The target is a polymerase nucleotidyl transferase domain-containing protein from Alphaproteobacteria.

Target sequence: MAETATSDLLEKVLDTLRRSQSDLRREGIVHAAVFGSVARRQERPDSDIDLLVDVDQQASTIDLLDIIRLERLLSRELGRPVELTVRDRLKPAFRAGVEREAVRAY

Starting minibinder sequence: MPPLSKAKLKRVLREAGSHISELIKTYGIGDREFTRDLKRKLSDLLDGLEDLDPDDPDAVSDFFDRLKDIIDENFPDDAPRVYQRLKAVLAA

The predicted pose of the binder on its target:
Amino acid sequence: MAETATSDLLEKVLDTLRRSQSDLRREGIVHAAVFGSVARRQERPDSDIDLLVDVDQQASTIDLLDIIRLERLLSRELGRPVELTVRDRLKPAFRAGVEREAVRAY
Amino acid sequence: MPPLSKAKLKRVLREAGSHISELIKTYGIGDREFTRDLKRKLSDLLDGLEDLDPDDPDAVSDFFDRLKDIIDENFPDDAPRVYQRLKAVLAA
């Protein structure tokens, strides 16, 4: 058997973000990446999905309720809790670590 | 005071969310645990609002009490200004 079956959560998340790119960009999310345990391929069955996003502050004013709505939408699509983290909100030291491991969907 | 509607309560929650987001940006809050907890509390309140009967005074009172608790617990120094903006939405 030469089949490589990957129940790869990272690839599933990346595919979902890419398929949703037009809708997410319409909301003001101009870049999206995966970080945390899913990006490291170390997730447990109950791990949340951590997403790092860039928001176009000049073109839209996305607020916390918008983030909650998007987290709910993506959580429903992926079957697991999703947490959206805005890159510019992170403390510099933590941001550097997140950026090193992040895997870009777009 | 005119009777409260679900639409008015939604506007109150939207205004609170907007003001809270301004405060997070202004203070440079980057603590993911703080933001996660705040999102959870706001999300629970949003769920409760979807099923809220605006003619039920106990339900309306509970909504405002919970919103007040979120603001007081997380932004005690800014709470008066937050309430000022919410009162303006209620009066409009």

All structures and binding outcomes described here are computed, not measured.

## Design 1: R32V

R32V in the binder likely makes it a poorer binder than the running best, which for now is the starting design. The binder's R32, on helix 2, does two jobs: it lies against target F35, L90 and F94, and forms salt bridges with target D50 and E83. Valine is short and uncharged, and only grazes target F35, T85 and L90. New packing elsewhere apparently cannot cover the loss, so R32 stays.

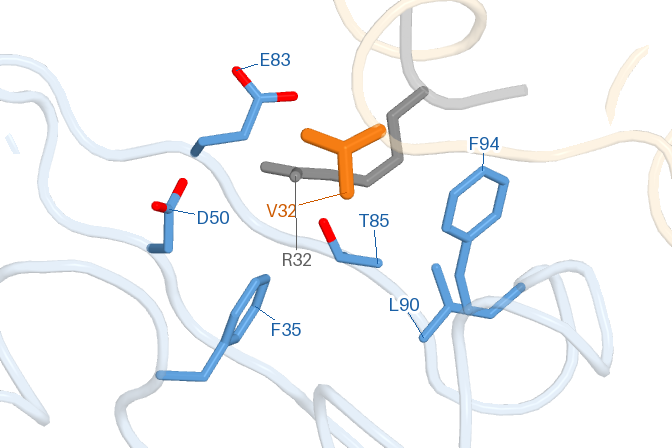
R32V near target F35, D50, E83 and F94, with the old side chain gray, the new one orange and target residues blue. These views use one predicted model apiece and draw its polar contacts as dashes; only those that persist from model to model count as bonds in the text.

## Design 2: G30V/R32Y/L38I

Once G30V/R32Y/L38I is made, the binder is predicted to grip the target more loosely than the running best does. Binder V30 fills space against target R89, L90 and K91. The tyrosine rests on target T85 and L90 without arginine's salt bridges, and binder I38 draws back from target L64. With three simultaneous replacements, none can be blamed individually. The set is dropped.

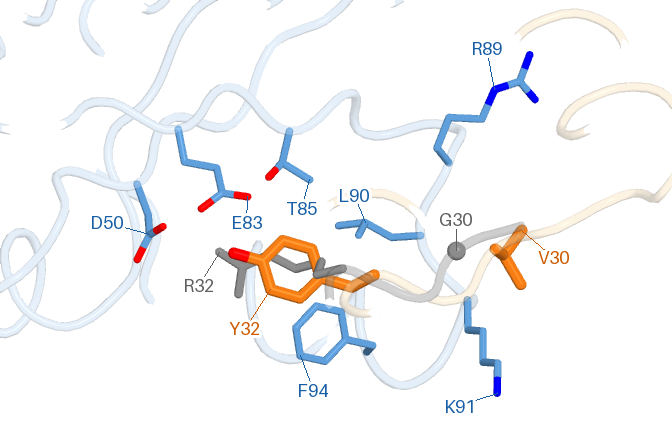
R32Y and G30V with target D50, E83, T85, R89, L90, K91 and F94.

## Design 3: R14K/S21T/K25I

Built from the running best, the R14K/S21T/K25I variant is predicted to be the stronger binder. All three replacements lie on helix 1. Where binder R14 only brushes target L65, K14 lies against D63 and L65 and forms salt bridges with D63 and D66. Binder T21 keeps serine's contact with target D63 and its hydrogen bond to the L64 backbone, while binder I25 settles against target R89. The new charge pairing is a plausible contributor, though no replacement is isolated. This becomes the running best.

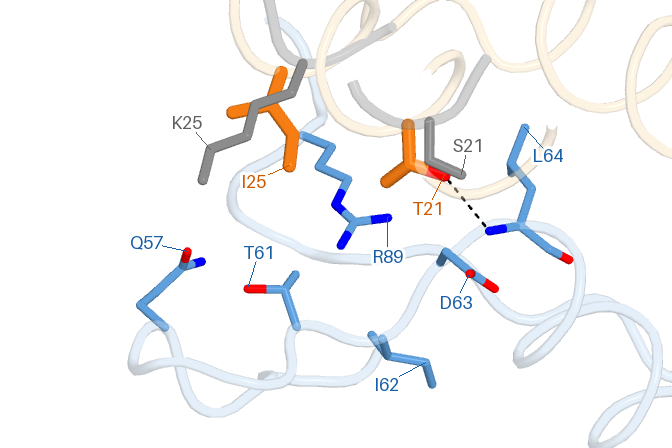
S21T and K25I with target Q57, D63, L64 and R89.

## Design 4: A16G

In the A16G variant, the binder's modelled hold on the target is much weaker. Neither residue makes a lasting contact with the target, so contacts do not explain this. Glycine makes a backbone more flexible and removes a methyl group, which may destabilize helix 1 or its packing within the binder. Alanine stays.

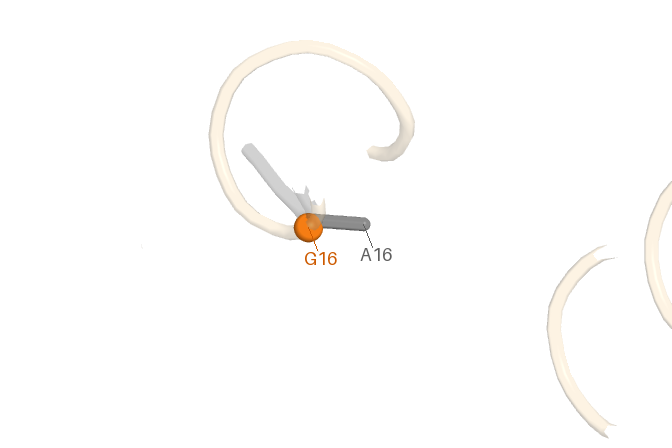
A16G, with no target residue near enough to draw.

## Design 5: L38I

L38I likely leaves the binder on par with the running best. On helix 2, binder L38 rests against target L64, whereas isoleucine, which branches closer to the backbone, hardly reaches it. Looser packing seems tolerable here when the side chain remains hydrophobic. The replacement is not kept.

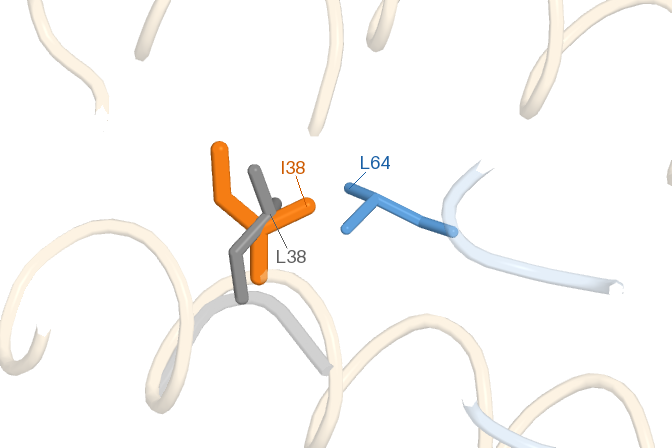
L38I beside target L64.

## Design 6: G17A/D31E/V89A

With G17A/D31E/V89A made, the binder is expected to grip about as tightly as the running best. Binder A17 puts a methyl group against target L65, and the longer E31 reaches from its loop to form a salt bridge with target K91. Binder position 89, on helix 4, has no stable target contact either way. The backbone of binder S43 loses its hydrogen bond to target R72, so gains and losses may cancel. The running best stands.

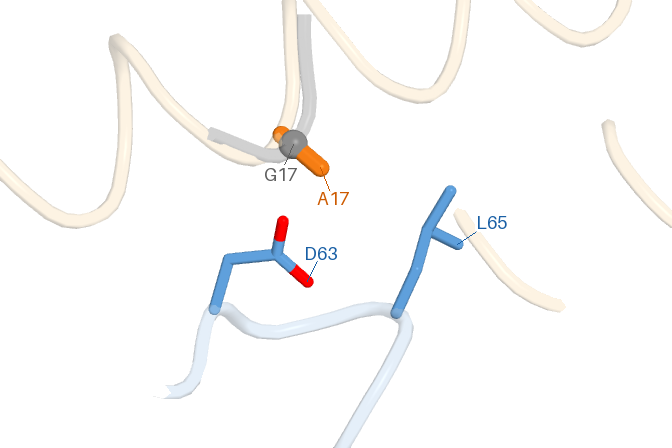
G17A with target D63 and L65.

## Design 7: L13D/K14E/G17E

The L13D/K14E/G17E variant of the running best is computed to be by far the weaker binder. It cannot be placed reliably on the target, so only the old contacts offer clues. Binder K14 pairs with target D63 and D66, and binder L13 and G17 both skim target L65. Three new carboxylates would probably repel those aspartates and put charge beside a hydrophobic surface. None is carried forward.

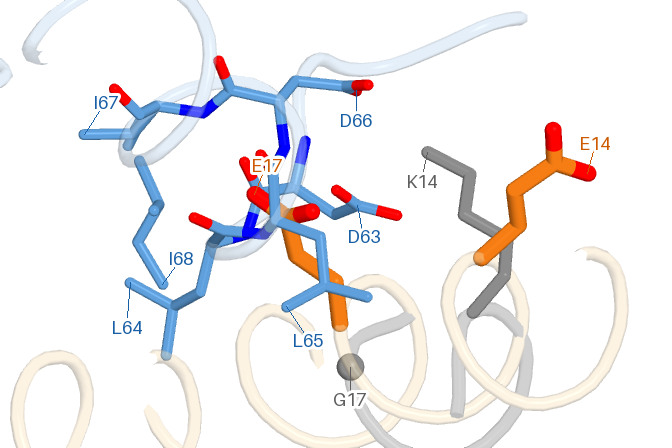
K14E and G17E laid onto the running best's pose, near target D63, L64, L65 and D66.

## Design 8: R40K

In the R40K variant, the predicted hold on the target is essentially unchanged. Binder position 40 is on helix 2, but neither side chain engages the target consistently. Exchanging one positive residue for another presumably alters little there, and R40 stays.

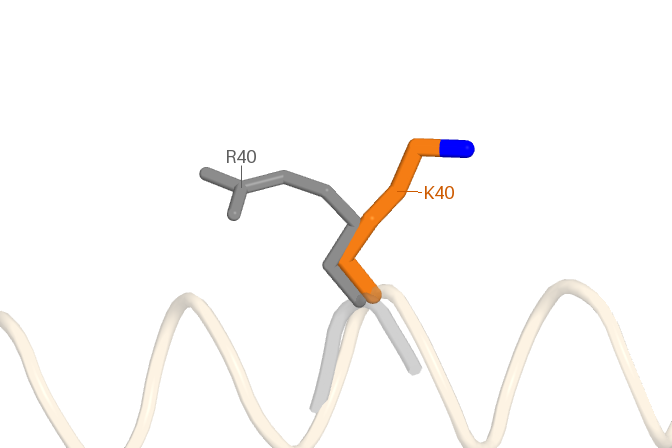
R40K, with no target residue within drawing range.

## Design 9: E15V/S18I/G30V

E15V/S18I/G30V gives a binder that likely matches the running best. Binder I18 makes fuller contact with target D63, V30 meets target R89, L90 and K91, and position 15 remains out of contact. Binder R36 also gains packing on target E83, but binder K14, I25 and R32 lose theirs on target L65, R89 and F35, respectively. The added bulk seems to redistribute contact without improving the fit. The set is not kept.

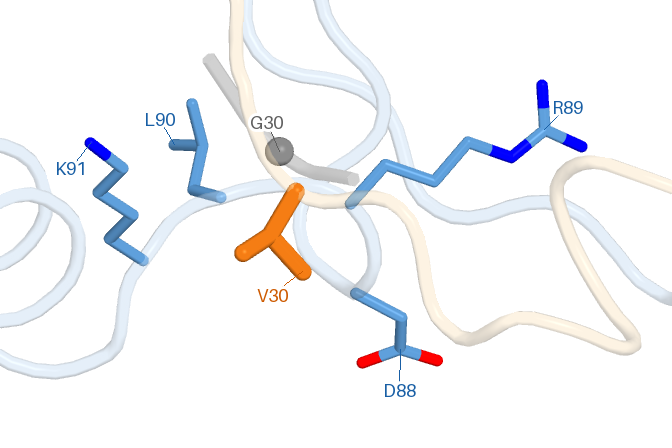
G30V beside target D88, R89, L90 and K91.

## Design 10: R32Y

Once R32Y is made alone, the binder is predicted to grip more tightly than the running best does. Arginine's salt bridges go, but the ring lies against target F35, E83 and F94, and the tyrosine hydrogen-bonds to target D50. Binder K39 takes over from R36 in pairing with target E83 and adds contact with target I67.

Tyrosine plausibly suits this mixed aromatic and acidic patch by offering both a ring and a polar tip. It sits differently in design 2, a reminder that a group's outcome need not apply to each member. This is the new running best.

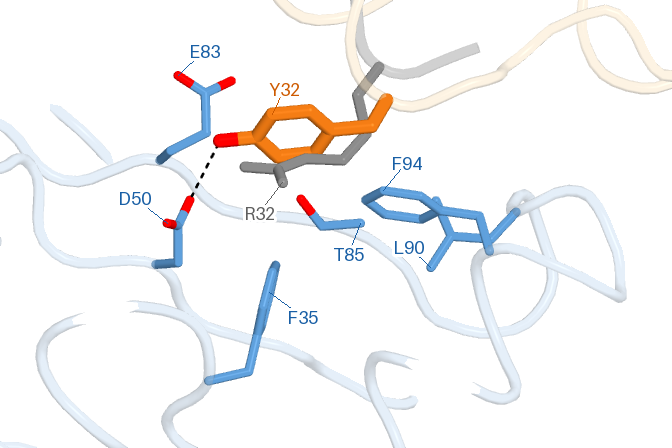
R32Y among target F35, D50, E83, T85, L90 and F94.

## Design 11: T35S/L38K/K39R

Made from the running best, T35S/L38K/K39R is predicted to be a far weaker binder. No dependable bound arrangement emerges. Beforehand, binder T35 lightly touches target L64 and L38 rests on it. Binder K39 runs along target L64, I67 and I68, pairs with E71 and E83, and hydrogen-bonds to the L84 backbone. Lysine at 38 may bury a charge, and arginine's broader tip may not fit at 39, but these effects cannot be separated. All three are dropped.

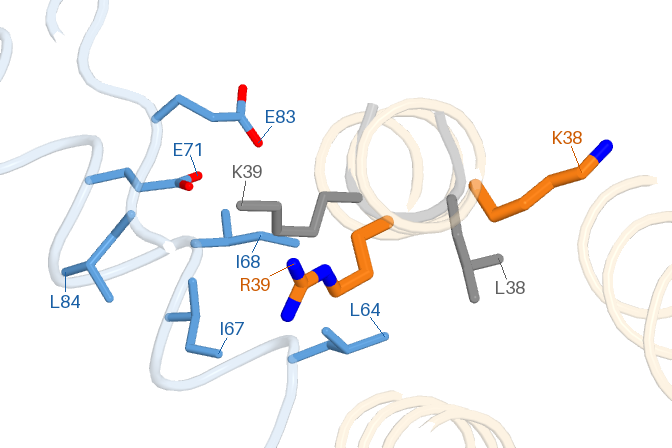
K39R and L38K laid onto the running best's pose, near target L64, I67, I68, E71, E83 and L84.

## Design 12: K14R/G17A/G30V

In the K14R/G17A/G30V variant, the computed hold is weaker. Binder R14 keeps the salt bridges to target D63 and D66 but comes close to the like charge of target R69. Binder A17 and V30 add packing on target L65 and on R89, L90 and K91, respectively, while binder D31 loses target K91 and Y32 loses target F35. Either repulsion or the disturbed contacts could be responsible. The running best stands.

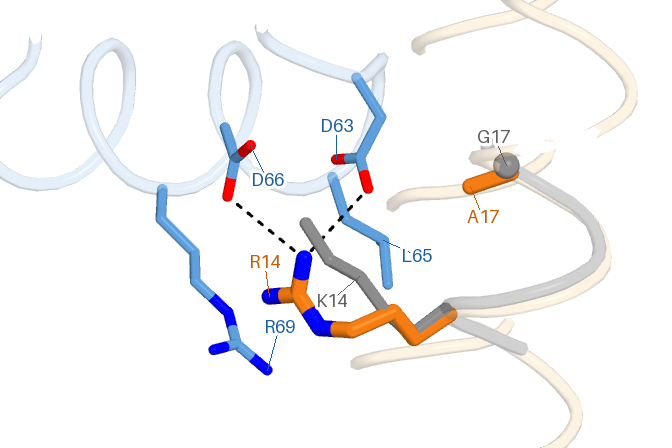
K14R and G17A with target D63, L65, D66 and R69.

## Design 13: S43A

S43A in the binder is likely on par with the running best. Alanine preserves this helix 2 position's contact with target I68 but loses both the side-chain and backbone hydrogen bonds to target R72. Those bonds may be worth little, as is common where water can substitute. Serine stays.

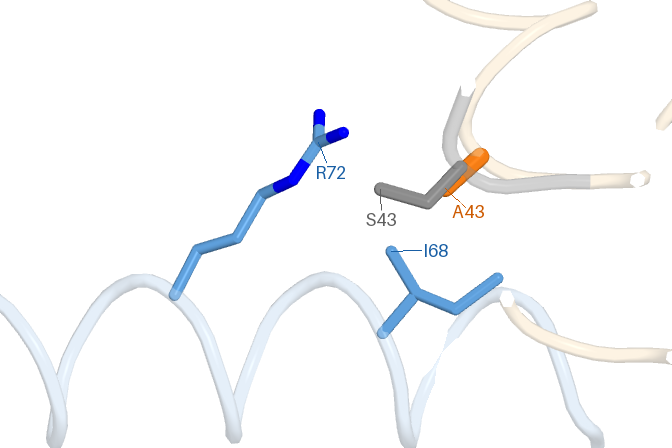
S43A with target I68 and R72.

## Design 14: L42F/L46F/D47E

After L42F/L46F/D47E, the binder is expected to grip far more loosely than the running best. Binder F42 still meets target L64, F46 now leans on target R72, and E47 keeps the salt bridge to that arginine while adding packing. Binder S43 loses its backbone hydrogen bond, a loss tolerated in design 13, so the contacts do not account for so large a drop. Two bulky rings may strain the packing of helix 2. The set is discarded.

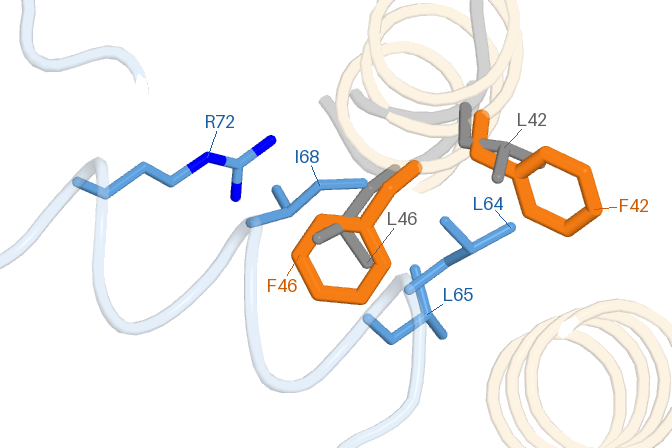
L42F and L46F with target L64, L65, I68 and R72.

## Design 15: G30V

The G30V variant, built from the running best, is modelled as the weaker binder. Glycine only skims target R89 and L90, whereas valine presses against both and K91, adding a hydrogen bond between its backbone and that of K91. Despite further gains nearby, binder I25, D31 and Y32 lose their packing on target R89, K91 and F35, respectively. Valine may shift the loop and its neighbours, an idea consistent with the loss of F35 packing in every design carrying it. Glycine stays.

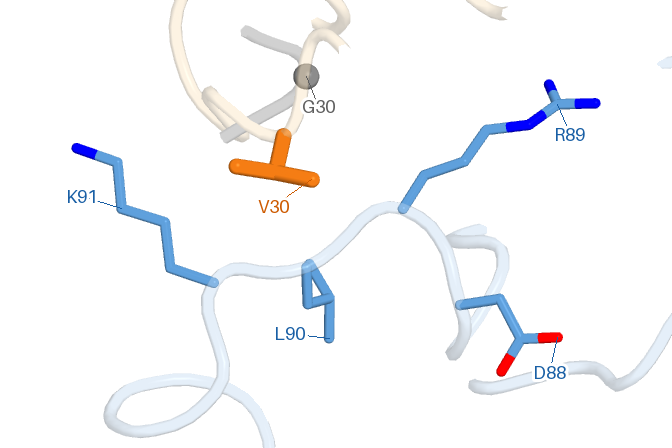
G30V with target D88, R89, L90 and K91.

## Design 16: Y32D

In the Y32D variant, the binder's predicted hold is much weaker. Aspartate gives up the ring's contacts with target F35, E83 and F94 and the hydrogen bond to D50, pairing instead with target K91. Neighbouring binder D31 gains a hydrogen bond to target T85 but ends up near the negative target E83. A short acid appears poorly matched to an aromatic, acidic patch, and tyrosine stays.

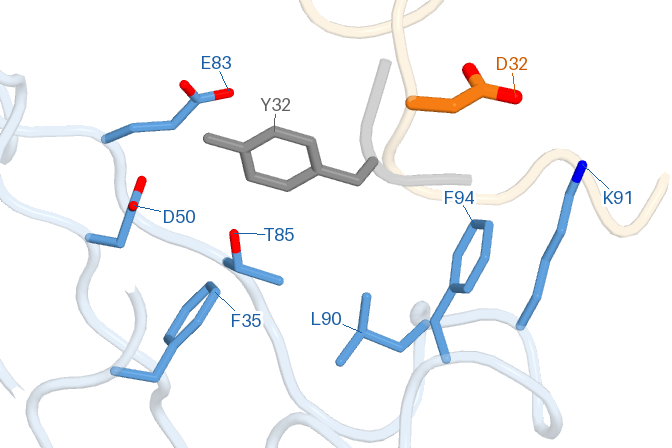
Y32D with target F35, D50, E83, K91 and F94.

## The final design

The best design overall is design 10, which carries R14K/S21T/K25I/R32Y. It is predicted to bind better than the start, with a confidently modelled interface.

Final sequence: MPPLSKAKLKRVLKEAGSHITELIITYGIGDYEFTRDLKRKLSDLLDGLEDLDPDDPDAVSDFFDRLKDIIDENFPDDAPRVYQRLKAVLAA

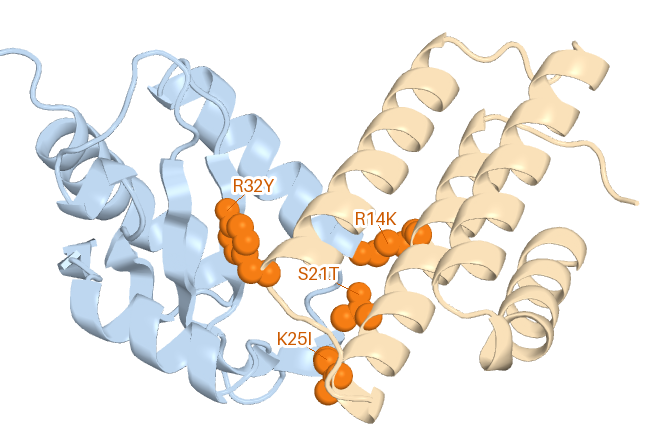
The final complex, with the target pale blue, the binder pale orange and side chains that differ from the start as orange spheres.

## What this target wants

At binder position 32, the predictions favor a large side chain that can lie against target F35 and F94 while offering a polar group to D50. Tyrosine does best of those tried and arginine serves, while valine and especially aspartate fall short. On helix 1, they favor K14, T21 and I25 as a set, supplying a positive charge for target D63 and D66, a hydrogen bond to the L64 backbone and packing against R89.

On helix 2, the favored design keeps hydrophobic L38 and L42 against target L64, K39 between target E71 and E83, and D47 paired with target R72. Isoleucine at binder position 38 and alanine at 43 are tolerated.

The predictions argue against valine in place of the binder's loop glycine at 30, and against glycine in place of its helical alanine at 16. They also disfavor three changes tested only as groups: acids at 13, 14 and 17, T35S/L38K/K39R, and the bulkier L42F/L46F/D47E. Extra contact alone does not ensure better predicted binding, so weigh each new contact against those it displaces.